User: The target is a DUF4399 domain-containing protein.

Target sequence: MTPSTSRRWLAAAACVGLFAAAGAARADGVSFVEPKDGATVSSPVHVKFAVDGMTVAPAGTTTPGTGHHHLLIDSGPLPKGEVVPANDKSLHYGKGQTEADVPLPPGDHTLTAQFADGAHRSDGPDWAQTVTVHVK

Starting binder: MSEETRRRLERLYEQLAAASEEGEIRRILREIGEAARGLSDEDIDEVMVQIAQAIAGLEDELFDRAEKFAFNQLAEARKAQ

Predicted starting complex, target first:
């Protein structure tokens, strides 16, 4: 039985958690859990989003600090307040989905995760991340 | 917006909330787009919020298809300003 790494992490995390509550700052923003920037992937491409500093909620939710993800294929982040378009290159996860399988043709693509409010207005480039993938 | 337009939209949101079949949903969303022609961008953003709330009970894929259709109908309505 060699669980020492997990026991060390638990003990360290508990100590850090107690002292970090006052001074710890998580980096706010949107990120891809999958795929990683520069990855070679097969279609359909599995995407998974994470957000720190806001809460995922369905479209139509007007609570400040909430939103949902859009996926922009081959385009970059949108300015704050711009309504995110909905088309084959601008996908909408309006029930608060954080994972999807996305069909993409072979070649290089950019994928931008864009957070938006309940009226689908972009939260701006600070709430977006772009990765590049090579689709086989 | 006019009171007539507001009452028409409210009736359409009620119909939309009761609909479960995709063809019916798209018909109602087209009528919402027609009713929204010439509304300000702020009012059209609110229409989109109301649509999302009305269809919140749909299965995920149908919800997202319906919202895509609504986006396109409201994009046309914004042009009619």
């Amino acid at each position: 039985m060699t669980p020492s790494t997990s026991r060390r992490w638990l003990a360290a995390a508990a100590c850090v958690g107690l002292f970090a509550a006052a001074g710890a700052a998580r980096a706010d923003g949107v990120s891809f859990v999958e795929p990683k920037d520069g990855a070679t992937v097969s279609s359909p491409v599995h995407v998974k989003f994470a957000v720190d500093g806001m809460t995922v909620a369905p479209a139509g939710t007007t609570t400040p600090g909430t939103g949902h993800h859009h996926l922009l294929i081959d385009s970059g982040p949108l300015p704050k307040g711009e309504v995110v378009p909905a088309n084959d290159k601008s996908l909408h996860y309006g029930k608060g989905q954080t994972e999807a399988d996305v069909p993409l043709p072979p070649g290089d693509h950019t994928l931008t995760a864009q957070f938006a409010d309940g009226a689908h207005r972009s939260d701006g480039p600070d709430w977006a991340q772009t990765v590049t993938v090579h689709v086989k | 917006m006019s009171e007539e337009t507001r009452r028409r939209l409210e009736r359409l949101y009620e119909q939309l909330a009761a609909a479960s079949e995709e063809g019916e949903i798209r018909r109602i969303l087209r009528e919402i787009g027609e009713a929204a022609r010439g509304l300000s961008d702020e009012d059209i953003d609110e229409v989109m919020v109301q649509i999302a709330q009305a269809i919140a009970g749909l299965e995920d894929e149908l919800f997202d298809r319906a919202e895509k259709f609504a986006f396109n109908q409201l994009a046309e309505a914004r042009k009619a300003q």

Every effect here comes from computed structures, and none has been confirmed by experiment.

What does F63→L do in the binder's fourth helix?

Reply: It is predicted to be highly damaging. The binder's F63 rests against the target's A59, G94 and K95, and with leucine the complex cannot be placed reliably. The broad, flat ring probably covers this patch in a way a smaller, branched side chain cannot.

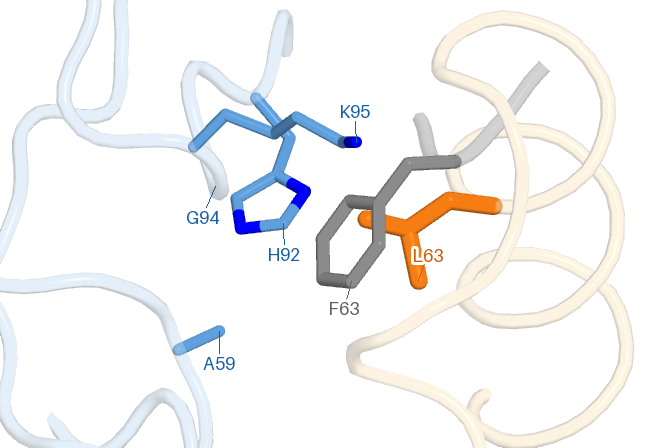
F63→L near the target's A59, H92, G94 and K95, with the old side chain gray, the new one orange and target residues blue. Throughout, dashed lines are the polar contacts of just the one model drawn; the text counts only contacts that most of the models share.

User: And F63→M?

Reply: This too is predicted to be very damaging. Methionine keeps the contact with the target's K95 but not A59 or G94, and the binder's neighboring D64 loses its hydrogen bonds to the target's G94 and Q97. Hydrophobicity alone seems insufficient here.

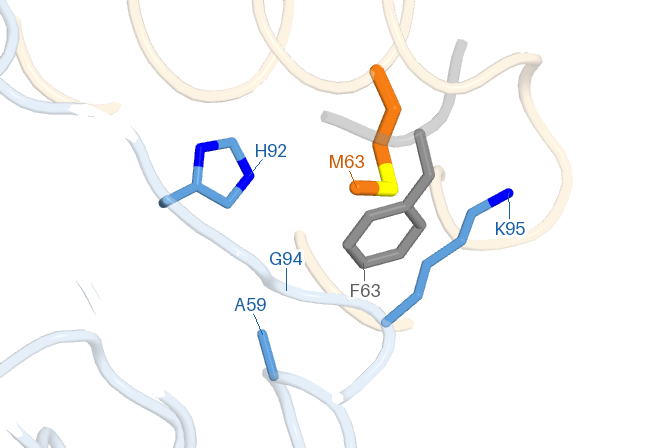
F63→M beside the target's A59, H92, G94 and K95.

User: What about L58→V, in the loop before that helix?

Reply: The mutation is predicted to be advantageous, and this variant becomes the best design so far. Leucine and valine both hydrogen-bond to the target's K95 through the binder's backbone, so the contacts do not explain the gain.

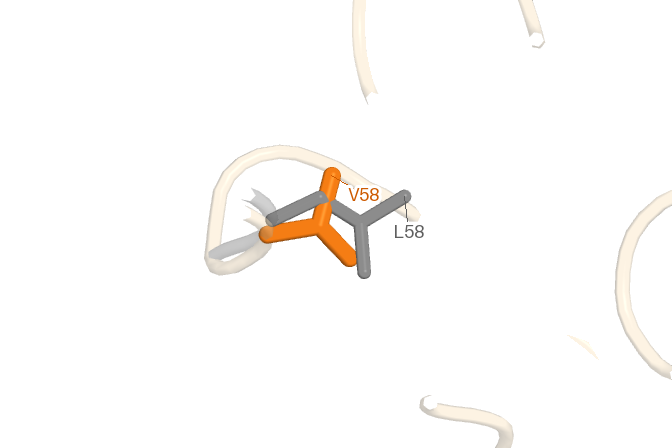
L58→V, with no target residue near enough to be drawn.

User: With V58 in place, how does F63→D fare?

Reply: It is predicted to be severely damaging, and no dependable binding arrangement emerges. Aspartate is short and charged, so it presumably cannot replace the ring's packing against the target's A59, G94 and K95.

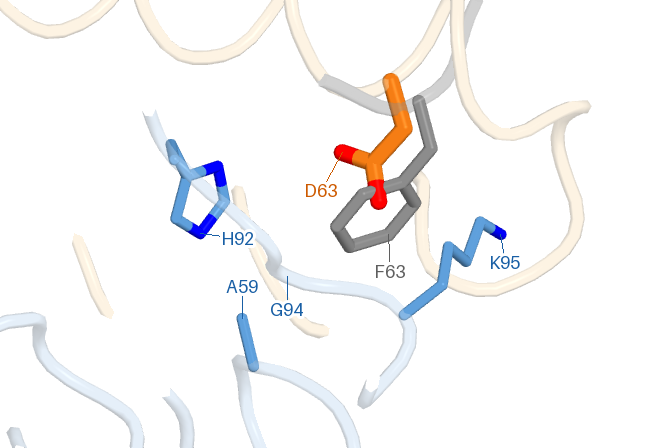
F63→D with the target's A59, H92, G94 and K95.

User: What happens with D45→S in the third helix?

Reply: That is predicted to be strongly damaging. The binder's D45 forms a salt bridge with the target's R121, whereas neutral serine only grazes V83, A119 and R121. The charge pairing likely anchors this helix.

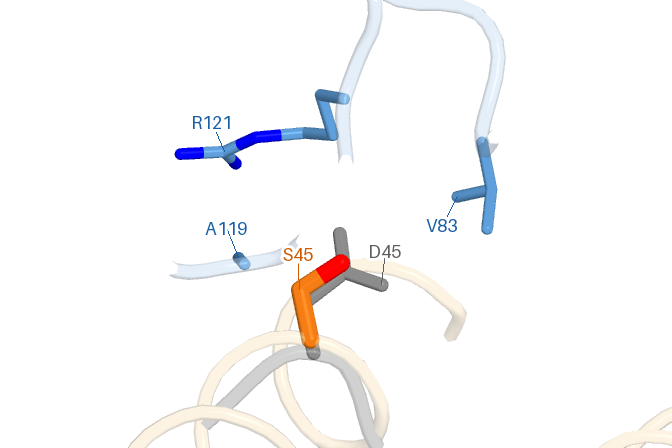
D45→S near the target's V83, A119 and R121.

User: And K68→L, in the fourth helix?

Reply: This variant is predicted to be damaging. Lysine lies against the target's A86 and N87 and forms a salt bridge with D88, while leucine keeps only the A86 contact. A side chain with no polar group may be a poor match for this spot.

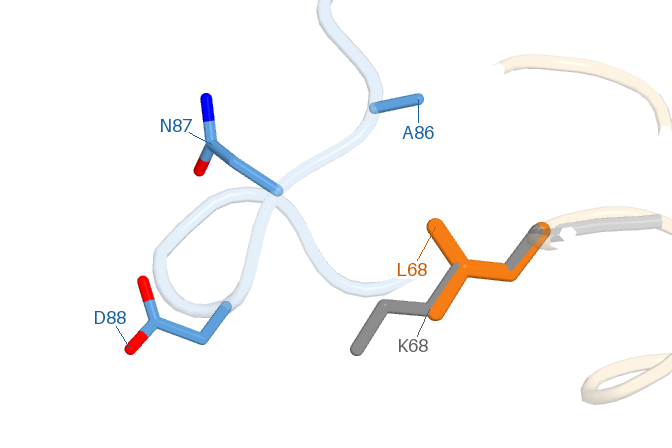
K68→L beside the target's A86, N87 and D88.

User: What does M48→Y do in the third helix?

Reply: It is predicted to be damaging. Methionine only brushes the target's H120, and tyrosine settles against both A119 and H120. However, the binder's K68 loses contact with the target's A86, and its F71 with V83 and V84. The bulky ring may gain its contacts at the fourth helix's expense.

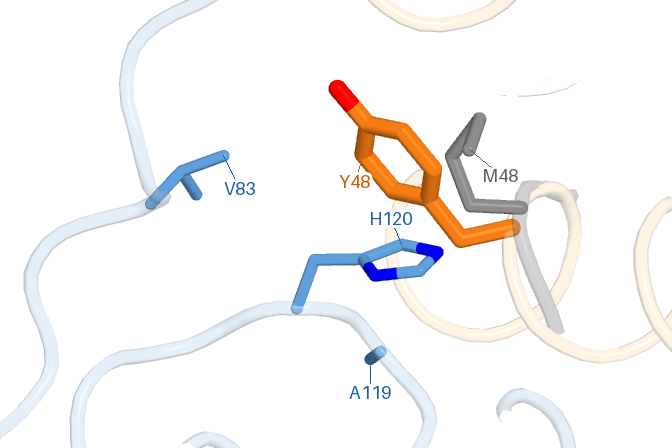
M48→Y near the target's V83, A119 and H120.

User: How about F63→E?

Reply: Glutamate is predicted to be highly damaging, leaving the binder's placement uncertain. It reaches farther than aspartate but likewise offers no flat, nonpolar face to the target's A59, G94 and K95.

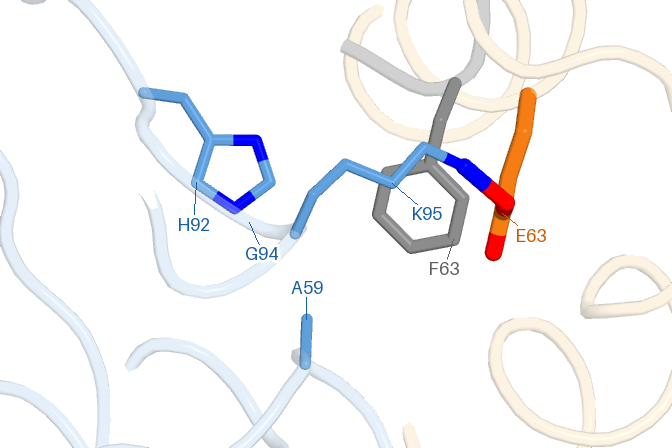
F63→E with the target's A59, H92, G94 and K95.

User: What if Q53→I/F63→M/D64→W are made together?

Reply: The combination is predicted to be very damaging, with no trustworthy model of the complex. It removes the F63 ring, the hydrogen bond from the binder's Q53 to the target's G60 backbone, and those from D64 to the target's G94 and Q97. F63→M already fares badly alone, but each mutation's share here is unknown.

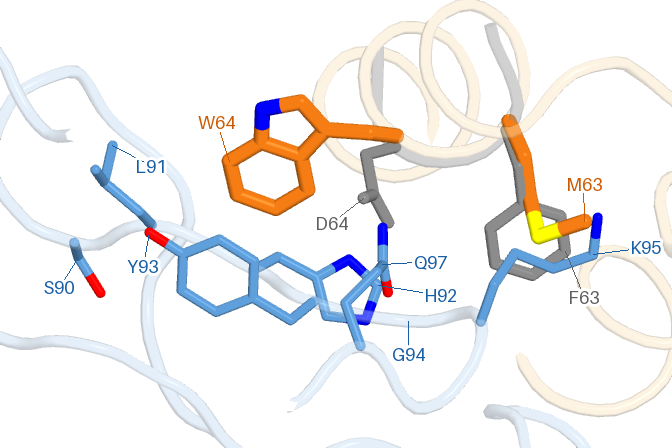
D64→W and F63→M, laid onto the earlier design's pose, near the target's H92, Y93, G94, K95 and Q97.

User: And M48→Q/Q53→S/D60→W?

Reply: These are also predicted to be severely damaging, and again the binder finds no convincing position. Tryptophan cannot make the salt bridge that the binder's D60 forms with the target's K95, and serine may be too short to reach the target's G60 as Q53 does. M48 has little contact to lose, though no single mutation can be blamed.

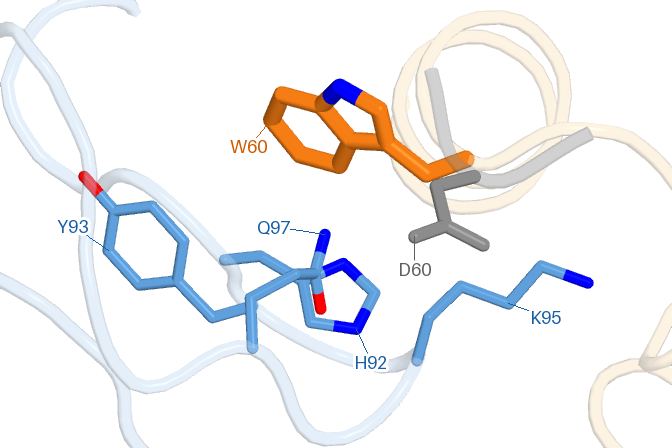
D60→W near the target's H92, Y93, K95 and Q97.

User: What does K68→D do?

Reply: It is predicted to be advantageous, making this the best design so far. Aspartate gives up the target's N87 and D88, stays against A86 and gains a hydrogen bond to H92. Since both aspartate and leucine lose the salt bridge, the new bond plausibly explains their different outcomes. The binder's D45 and V49 also gain packing, but they do so in some damaging variants too.

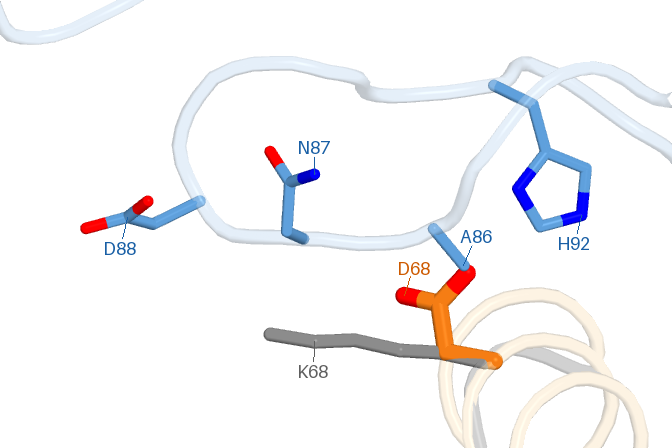
K68→D with the target's A86, N87, D88 and H92.

User: Keeping V58 and D68, what about E67→L, next along the helix?

Reply: The mutation is predicted to be strongly damaging. The binder's E67 hydrogen-bonds to the target's H92 and H120. Leucine leans on H92 but has no polar group for either histidine, and added packing by the binder's M48 does not appear to compensate.

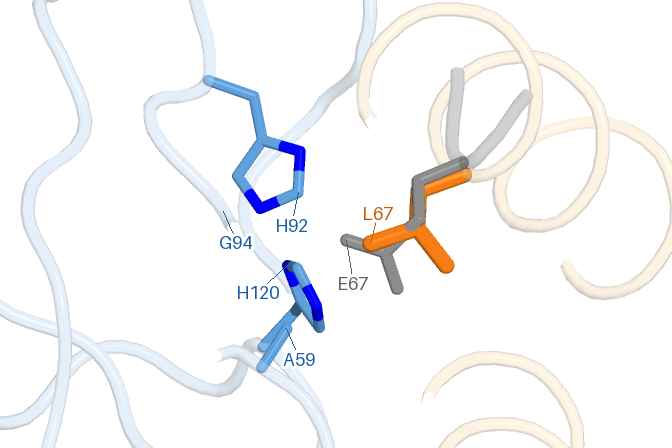
E67→L near the target's A59, H92, G94 and H120.

User: And E67→N?

Reply: Asparagine is predicted to be very damaging as well. Shorter and uncharged, it touches the target's H92 without bonding to either histidine, and the binder's D64 also loses a hydrogen bond to H92. Being polar is apparently not enough.

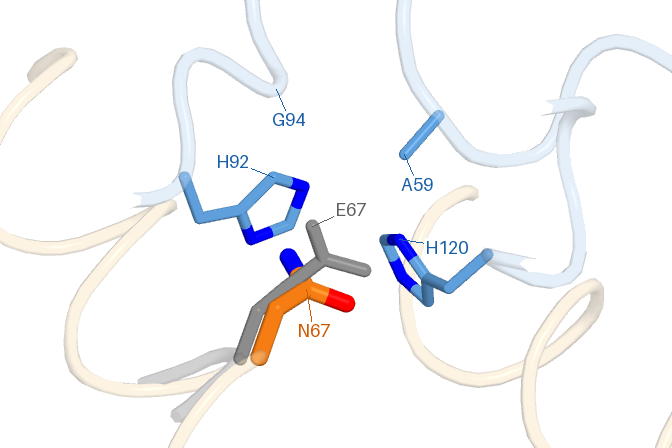
E67→N beside the target's A59, H92, G94 and H120.

User: How does E67→D compare?

Reply: Even this conservative mutation is predicted to be highly damaging. Aspartate keeps the hydrogen bonds to the target's H92 and H120 and packs against both, so the contacts do not account for the drop. Glutamate's extra length may matter along with its charge.

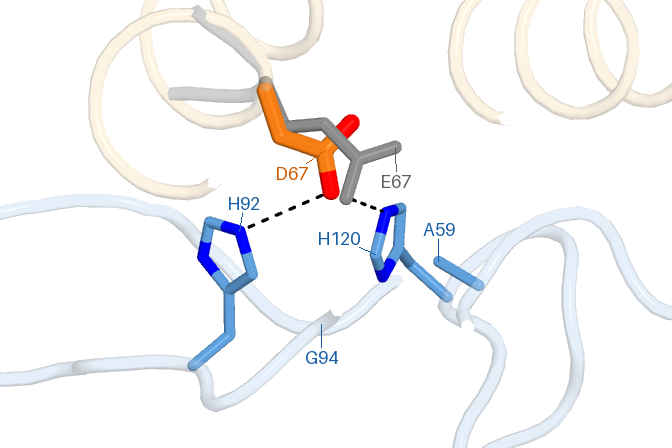
E67→D with the target's A59, H92, G94 and H120.

User: What does F63→E do now that D68 is present?

Reply: It is again predicted to be severely damaging, with no reliable complex. D68 does not seem to make up for losing the ring's contacts with the target's A59, G94 and K95.

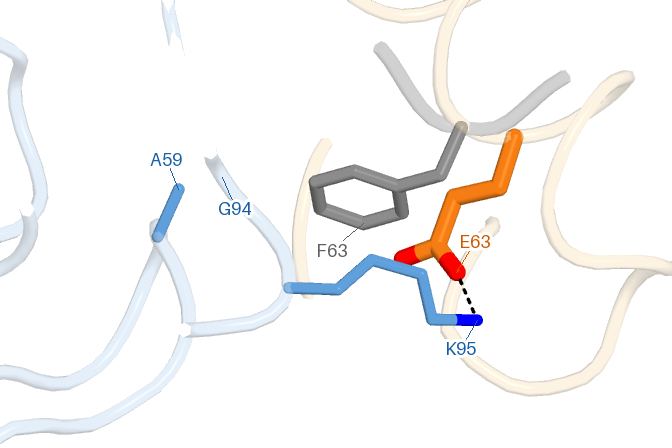
F63→E near the target's A59, G94 and K95.

User: What about D64→S?

Reply: This is predicted to be strongly damaging. The binder's D64 hydrogen-bonds to the target's H92, Q97 and G94 backbone and packs against H92 and Y93, while serine only skims H92 and Q97. The binder's F63 also loses the target's A59, and E67 its bond to H92, suggesting that D64 helps seat the whole helix.

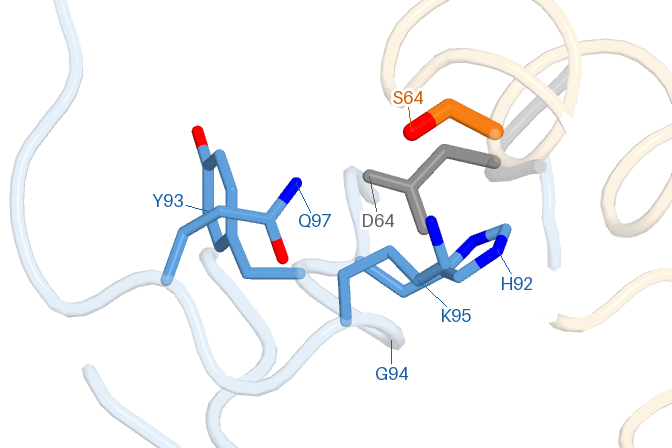
D64→S among the target's H92, Y93, G94, K95 and Q97.

User: And D41→S/A56→R/F71→V?

Reply: Together they are predicted to be advantageous, and the variant becomes the best design so far. In the binder's loop, A56 offers only a backbone hydrogen bond to the target's K95. Arginine keeps it, lays its long chain against P58 and K95, and hydrogen-bonds to T61 and the A59 backbone.

In the third helix, the binder's D41 scarcely meets the target's R121, and serine makes no lasting contact. In the fourth, F71 covers the target's V83 through A86, whereas valine touches only A86. Meanwhile the binder's N72 gains a hydrogen bond to the A86 backbone, its M48 packs against the target's A119 and H120, and its E67 loses the bond to H92. Arginine is a plausible source of the gain, but no variant isolates it.

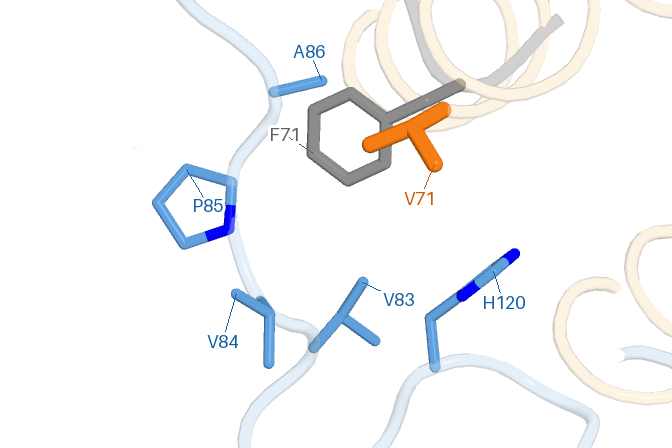
F71→V near the target's V83, V84, P85, A86 and H120.

User: Which design is best overall, and what does this target want from a binder?

Reply: The best carries D41→S/A56→R/L58→V/K68→D/F71→V. It is predicted to be far better than the start, with a confidently modelled interface.

Its sequence is: MSEETRRRLERLYEQLAAASEEGEIRRILREIGEAARGLSSEDIDEVMVQIAQAIRGVEDELFDRAEDFAVNQLAEARKAQ

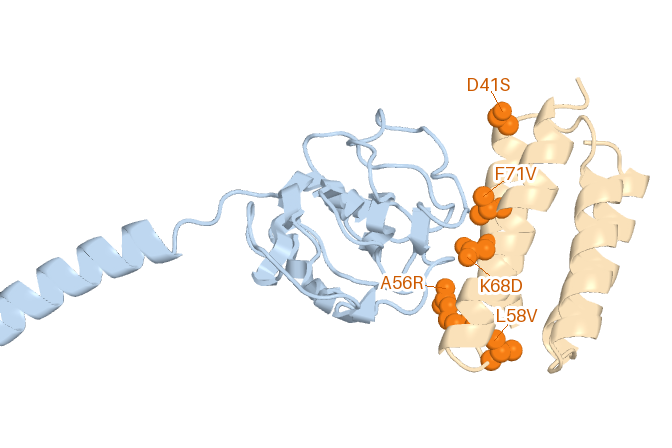
The final complex, with the target pale blue, the binder pale orange and the side chains that differ from the start as orange spheres.

The predictions favor a fourth helix with phenylalanine at binder position 63, against the target's A59, G94 and K95, and acidic side chains around it. These are D64 for the target's H92, G94 and Q97, E67 for H120, and D68 for H92. In the third helix, they favor D45 paired with the target's R121.

In the binder's loop, valine is preferred to leucine at 58, and arginine at 56 is supported only in combination with S41 and V71. The binder's Q53 bonds to the target's G60 backbone and its D60 pairs with K95, so both look worth keeping, though neither is changed alone.

The predictions argue against smaller, flexible or acidic replacements for the binder's F63, serine at 45 or 64, a shorter or nonpolar side chain at 67, leucine at 68 and tyrosine at 48.